# Antibody variants against a CI repressor domain protein

The target is a bacteriophage CI repressor N-terminal domain-containing protein from Micrococcales.

Target sequence: MTNGITPSVEEKIFSRQDLAERYGVPVQTISIWKQKGYGPRSFRAGKYTRYRLSDILAWEESQVDASE

Starting antibody Fv, numbered sequentially along each chain: VH: QVQLVQSGAEVKKPGASVKVSCKASGYTFTDDLMHWVRQAPGQGLEWMGRIDPETGSAKYAPRLQDRVTMTRDTSTSTVYMELSSLRSEDTAVYYCARQGFDFTNGLKDSWYWGQGTTVTVSS VL: DVVMTQSPLSLPVTLGQPASISCKSSQSVPELLGESQLNWFQQRPGQSPRRLIYKASKRDSGVPDRFSGSGSGTDFTLKISRVEAEDVGVYYCMQQTPSSATFGQGTRLEIK

Modelled complex:
Amino acid sequence: MTNGITPSVEEKIFSRQDLAERYGVPVQTISIWKQKGYGPRSFRAGKYTRYRLSDILAWEESQVDASE
Amino acid sequence: QVQLVQSGAEVKKPGASVKVSCKASGYTFTDDLMHWVRQAPGQGLEWMGRIDPETGSAKYAPRLQDRVTMTRDTSTSTVYMELSSLRSEDTAVYYCARQGFDFTNGLKDSWYWGQGTTVTVSS
Amino acid sequence: DVVMTQSPLSLPVTLGQPASISCKSSQSVPELLGESQLNWFQQRPGQSPRRLIYKASKRDSGVPDRFSGSGSGTDFTLKISRVEAEDVGVYYCMQQTPSSATFGQGTRLEIK
Repeated sequence: MTNGITPSVEEKIFSRQDLAERYGVPVQTISIWKQKGYGPRSFRAGKYTRYRLSDILAWEESQVDASE
Repeated sequence: QVQLVQSGAEVKKPGASVKVSCKASGYTFTDDLMHWVRQAPGQGLEWMGRIDPETGSAKYAPRLQDRVTMTRDTSTSTVYMELSSLRSEDTAVYYCARQGFDFTNGLKDSWYWGQGTTVTVSS
Repeated sequence: DVVMTQSPLSLPVTLGQPASISCKSSQSVPELLGESQLNWFQQRPGQSPRRLIYKASKRDSGVPDRFSGSGSGTDFTLKISRVEAEDVGVYYCMQQTPSSATFGQGTRLEIK
């Protein structure tokens, strides 16, 4: 058993506003995307919707592949 | 149908401010971005900034950020661009332009332009 | 700051002949979902601008198929396969980032 010191992976967490700014779209676009099941996977932090950078990147990759 | 109707022509003296309005109809005002672009006589297009009408959040061109303010009134579906400390080189046609987004096609967008507002700055 | 440089700045063309306009960016144009955020606008004399091309190569609604766009990274091209009289005007490329946009200086297309 290691000493229990595992470096945490600090992953950037995005709000809906952060994601809107990332894509250059209105915040309403992100909200409607979520309602329709489009866009990156999200999770809840209390009452707020949040996005992990890894899930954002995975979704972005899938959109590039689907355009073929 | 989408319409953007801008306020009328203005004549200003150097050092004054101007506030141009752009009234939107034919779409959900808070769903889309509104841009401002100007064009000096005989010159090219210059992007000034854009606003998200839902939040009031704006981004400005760095060359203008000290003098430009963009606001909106959601009750009248109107955006405003105010430019302060006017100089003769601010003489231009000022356009608002809506960038709309198709929610079913990812980041596909569309652009619609207002008719333009002539602002003349002369001593 | 990003600079978008168009060439030529003035483009006299004989009716029915092809035209080509270059747009070069000082920095790589952003890609979102694998697509360059590069637009082409047309401004006819006395009119508001109209978009022709988005995502570097896609024609906007109602744009004739004689217009085509291409390019990636820093180098982009607008082509008109057969210039018509109604094509007179000024053409602008525009790169868009999530927080800004930048126009090229424009290319004036004229019938000679």

Every structure and outcome here is a model's prediction, not an experimental measurement.

1. Heavy S57T adds a methyl group to a CDR-H2 serine that only grazes target Q17. The variant is predicted to bind about as well as the starting design, which remains the template, the design each new mutation is made on. The threonine makes no lasting contact, so this position probably contributes little.

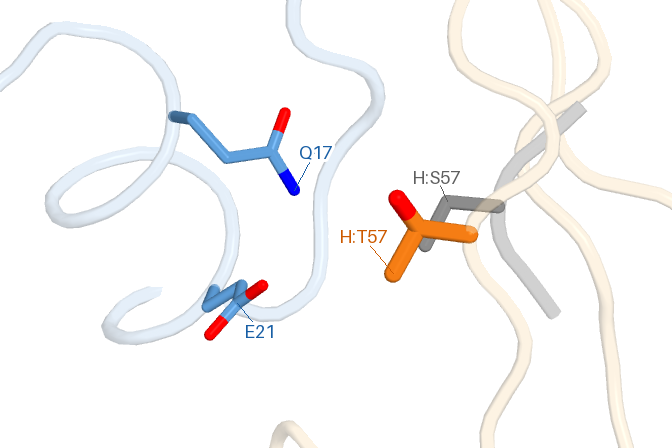
Heavy S57T near target Q17 and E21, with the old side chain in gray, the new one in orange and target residues in blue. In every panel, a dashed line is a polar contact in that particular model; a bond that most other predictions lack is treated as absent in the text.

2. Heavy L33F replaces a CDR-H1 leucine that rests on target V25 and P26. Predicted binding improves greatly, and this variant becomes the template. The phenylalanine keeps those contacts and adds target G24. Its broad ring likely covers more of this target loop, where glycine leaves the backbone accessible.

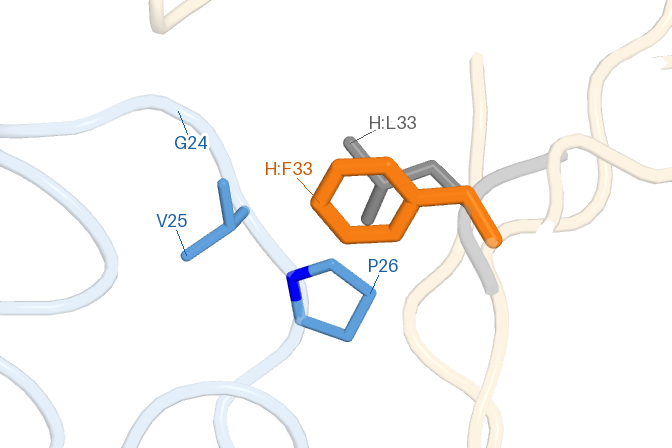
Heavy L33F with target G24, V25 and P26.

3. Heavy D52Y changes a CDR-H2 aspartate that sits against target P26 and hydrogen-bonds to the backbone of target V27. The mutation is a large loss for predicted binding and is dropped. The tyrosine touches both residues, but the hydrogen bond is gone. Heavy E54 also loses target V27 and Q28, although light P98 gains target G24. The bulky ring seems to sacrifice a polar anchor and disturb its neighbor.

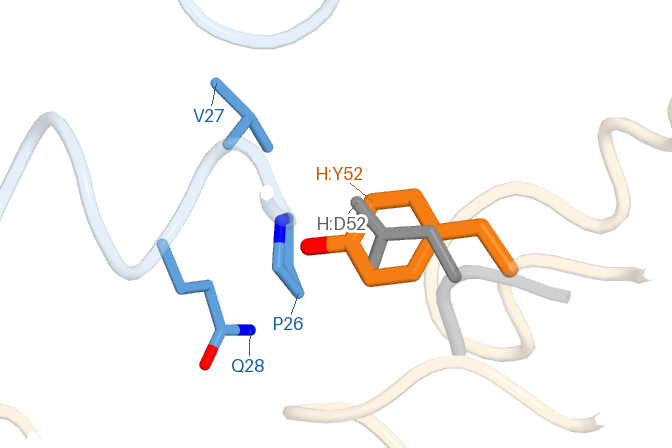
Heavy D52Y with target P26, V27 and Q28.

4. Light G34I gives a side chain to a CDR-L1 glycine that just brushes target V64. The variant's computed affinity is maintained, and the template stays. The isoleucine reaches target W33, and light P98 picks up target G24. These added contacts don't explain the flat result.

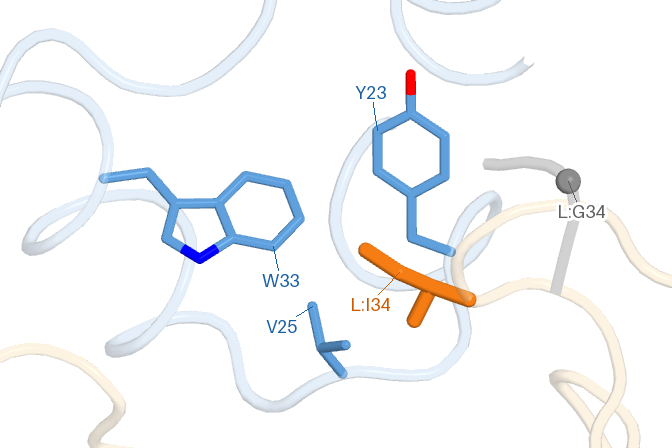
Light G34I with target Y23, V25 and W33, the old binder overlaid on the new pose.

5. Heavy F103I removes a CDR-H3 ring that lies against target T29. In this binder, the change is predicted to be neutral, so phenylalanine is kept. The isoleucine meets target K36 instead, perhaps trading one modest contact for another.

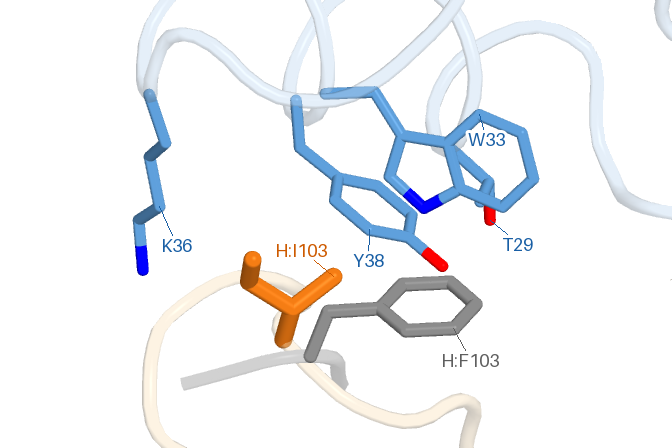
Heavy F103I with target T29, W33, K36 and Y38.

6. Light K58H alters a CDR-L2 lysine with no persistent target contact. The variant is modelled as a binder comparable to the template and is not carried forward. Histidine doesn't engage the target either, which is probably why the swap matters so little.

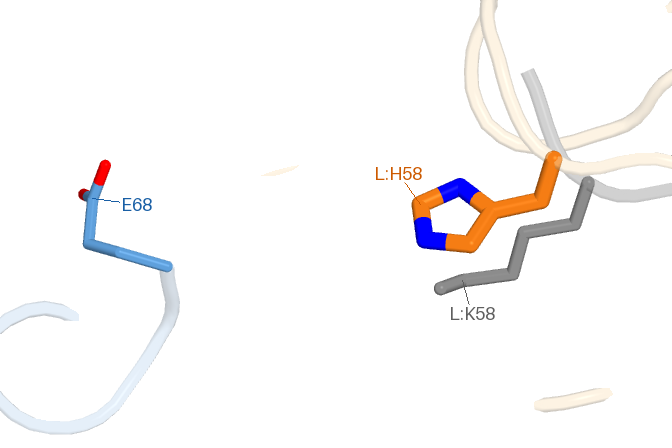
Light K58H with target E68.

7. Heavy E54Y replaces a CDR-H2 glutamate that leans on target V27 and Q28. Predicted binding improves, and the mutation joins the template. The tyrosine has the same partners, so the gain may lie in the quality of the contact: an aromatic face suits a nonpolar valine better than a charged side chain does.

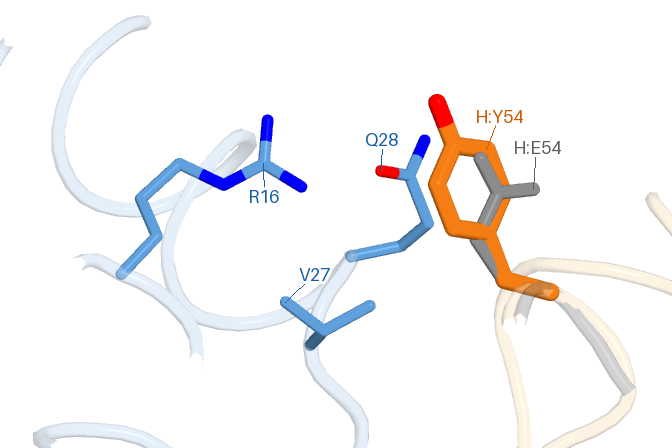
Heavy E54Y with target R16, V27 and Q28.

8. Light L33F enlarges a CDR-L1 leucine that meets W59, E60 and Q63 on a target helix. The mutation is computed to be binding-neutral, and leucine stays. The ring keeps those partners and adds target Y23, but leucine apparently already supplies what this patch rewards.

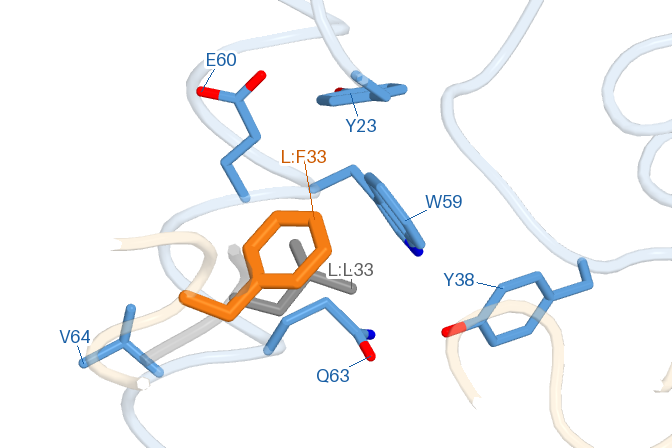
Light L33F with target Y23, Y38, W59, E60, Q63 and V64.

9. Heavy L107W swaps a CDR-H3 leucine that touches target W33 for tryptophan. Predicted affinity holds steady, leaving the template unchanged. The indole spans target Y23, W33 and W59. The cost of fitting such a large group may offset its wider reach.

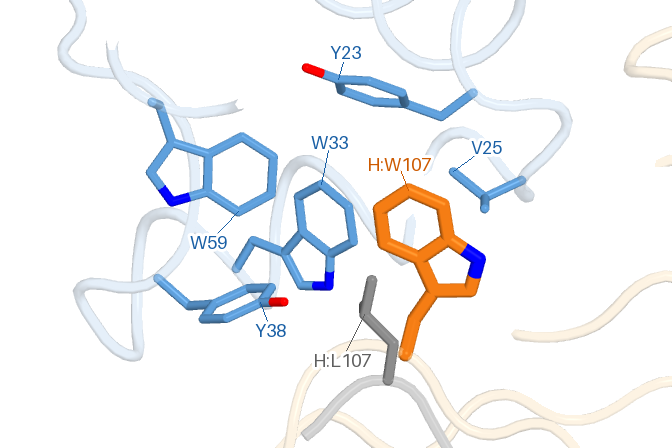
Heavy L107W with target Y23, V25, W33, Y38 and W59.

10. Heavy D52N puts a neutral amide in place of the aspartate that contacts target P26 and the target V27 backbone. Introduced into this binder, it is a major setback for predicted binding and is discarded. The model cannot place the variant on the target with confidence, so its contacts are unknown. Since asparagine is about the same size as aspartate, the charged carboxylate, a stronger hydrogen-bond acceptor, is likely what matters.

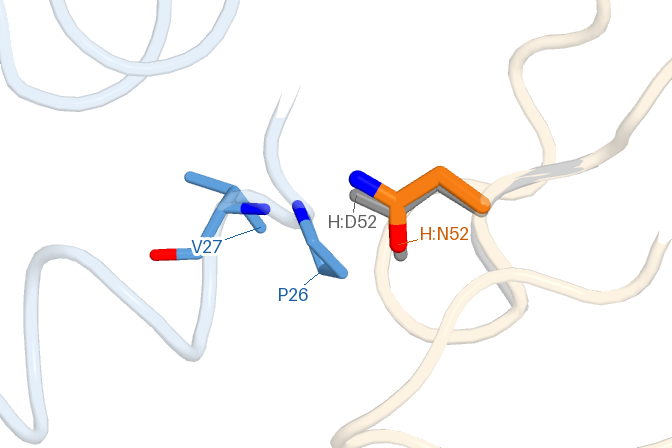
Heavy D52N with target P26 and V27, the variant overlaid on the earlier design's pose.

11. Heavy G106I adds a branched side chain at a CDR-H3 glycine that has no stable hold on the target. The variant is a stronger predicted binder than the template and takes its place. The isoleucine nestles among target Y23, W33, Y38 and W59, and its backbone hydrogen-bonds to that Y38. Elsewhere, the heavy D102 backbone gains a hydrogen bond to target W33 and light P98 reaches target G24, while heavy T55 leaves target V27 and light L33 leaves target W59. Burying a hydrophobic group in this aromatic cluster plausibly outweighs those losses.

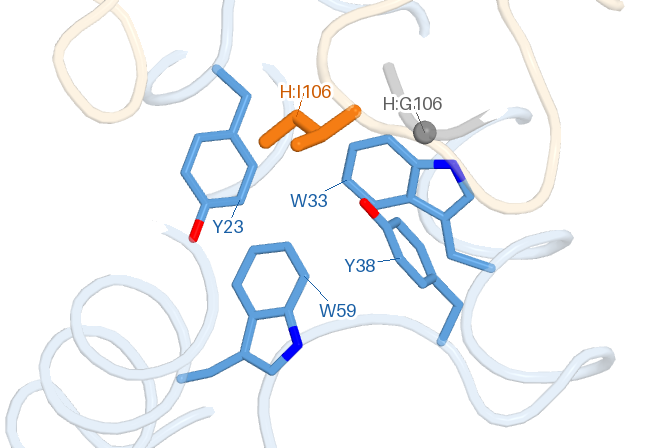
Heavy G106I with target Y23, W33, Y38 and W59, the old binder overlaid on the new pose.

12. Light P30Y replaces a CDR-L1 proline that makes no consistent contact. Modelled binding is essentially unaffected, so proline remains. The tyrosine hydrogen-bonds to the backbone of target R22, and heavy T55 regains target V27. The new bond may do little more than replace one with water.

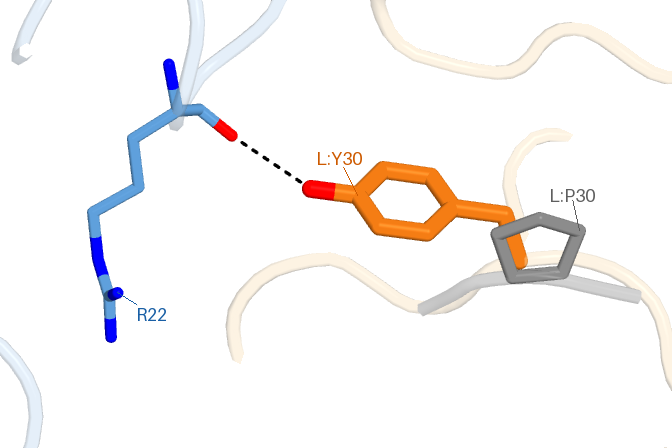
Light P30Y with target R22.

13. Heavy D52S shortens the aspartate that still touches target P26 and bonds to the target V27 backbone. The mutation is a loss for predicted binding, and aspartate is retained. Serine makes no sustained contact, probably because it cannot reach. Together with tyrosine and asparagine, it suggests that this site needs both aspartate's shape and its charge.

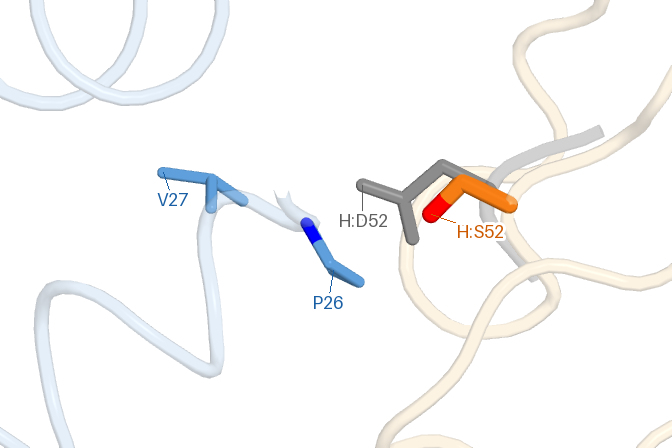
Heavy D52S with target P26 and V27.

14. Heavy D102W changes the CDR-H3 aspartate whose backbone hydrogen-bonds to target W33. The variant's predicted affinity decreases, and it is set aside. The backbone bond survives, so the contacts don't account for the drop. One possibility is that aspartate supports the loop's shape better than a bulky indole does.

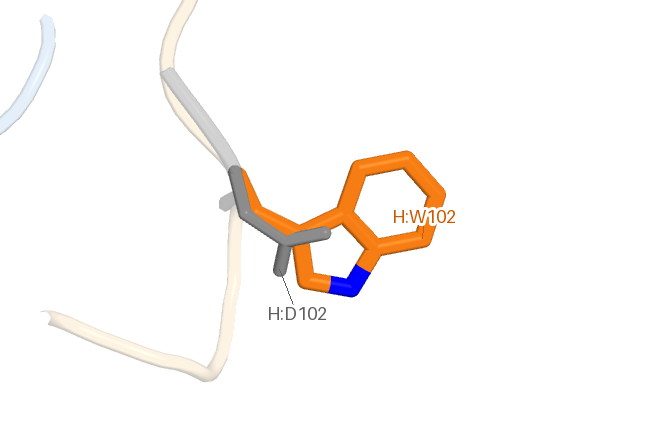
Heavy D102W, with no target residue near enough to be drawn.

15. Heavy I106T puts a smaller, polar residue where isoleucine sits among target Y23, W33, Y38 and W59. In this binder, it is a setback for computed binding, so isoleucine stays. Threonine touches and hydrogen-bonds to target Y38 but lets go of the other rings. Heavy D102 loses its bond to target W33, while heavy T55 and light L33 recover target V27 and W59, respectively. Both side chains are branched, so hydrophobic bulk looks like the important difference.

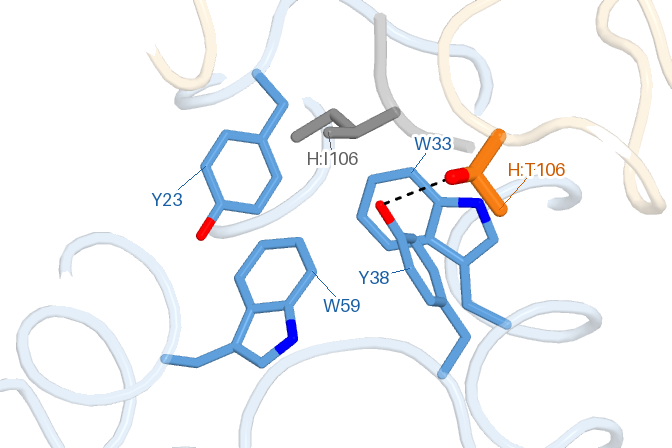
Heavy I106T with target Y23, W33, Y38 and W59.

16. Heavy T104D places a negative charge at a CDR-H3 threonine that rests against target K36. The variant is predicted to bind comparably to the template and is not adopted. The aspartate contacts target Y38 rather than forming a salt bridge with the lysine, apparently an even exchange.

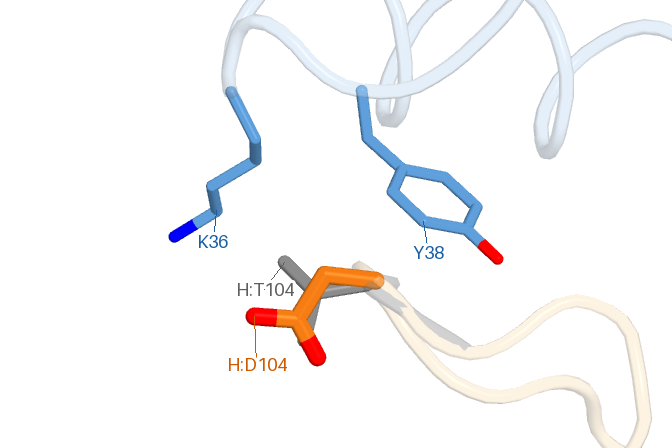
Heavy T104D with target K36 and Y38.

The best design overall carries heavy L33F/E54Y/G106I with an unchanged light chain. It is predicted to bind far better than the starting design, and its interface is modelled with confidence.

Final sequence: VH: QVQLVQSGAEVKKPGASVKVSCKASGYTFTDDFMHWVRQAPGQGLEWMGRIDPYTGSAKYAPRLQDRVTMTRDTSTSTVYMELSSLRSEDTAVYYCARQGFDFTNILKDSWYWGQGTTVTVSS VL: DVVMTQSPLSLPVTLGQPASISCKSSQSVPELLGESQLNWFQQRPGQSPRRLIYKASKRDSGVPDRFSGSGSGTDFTLKISRVEAEDVGVYYCMQQTPSSATFGQGTRLEIK

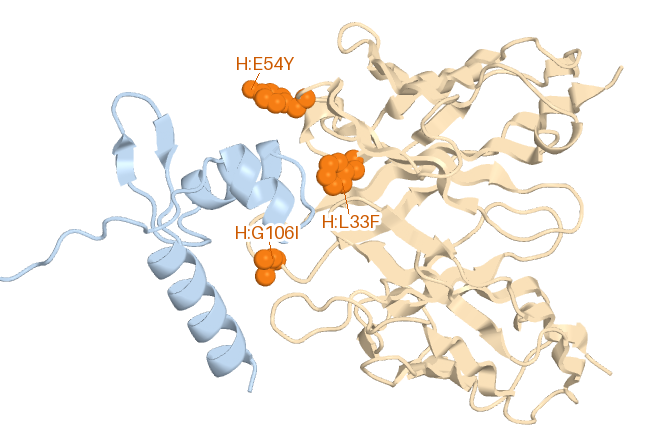
The final complex, with the target in pale blue, the binder in pale orange and the side chains that differ from the start as orange spheres.

The predictions favor a binder that holds two parts of this target. Along target G24 to Q28, they favor aromatic side chains at heavy 33 and 54, accompanied by heavy F101, and an aspartate at heavy 52 to bond with the target V27 backbone. At the cluster of target Y23, W33, Y38 and W59, they favor a substantial hydrophobic side chain at heavy 106, where isoleucine beats both glycine and threonine. Light L32, L33 and P98 supply further packing.

The changes to avoid are replacing heavy D52, even with asparagine, putting tryptophan at heavy 102, and making heavy 106 small or polar. Heavy 57, 103, 104 and 107 and light 30, 33, 34 and 58 tolerate the mutations tried but show no predicted gain, even where the new side chain touches more of the target.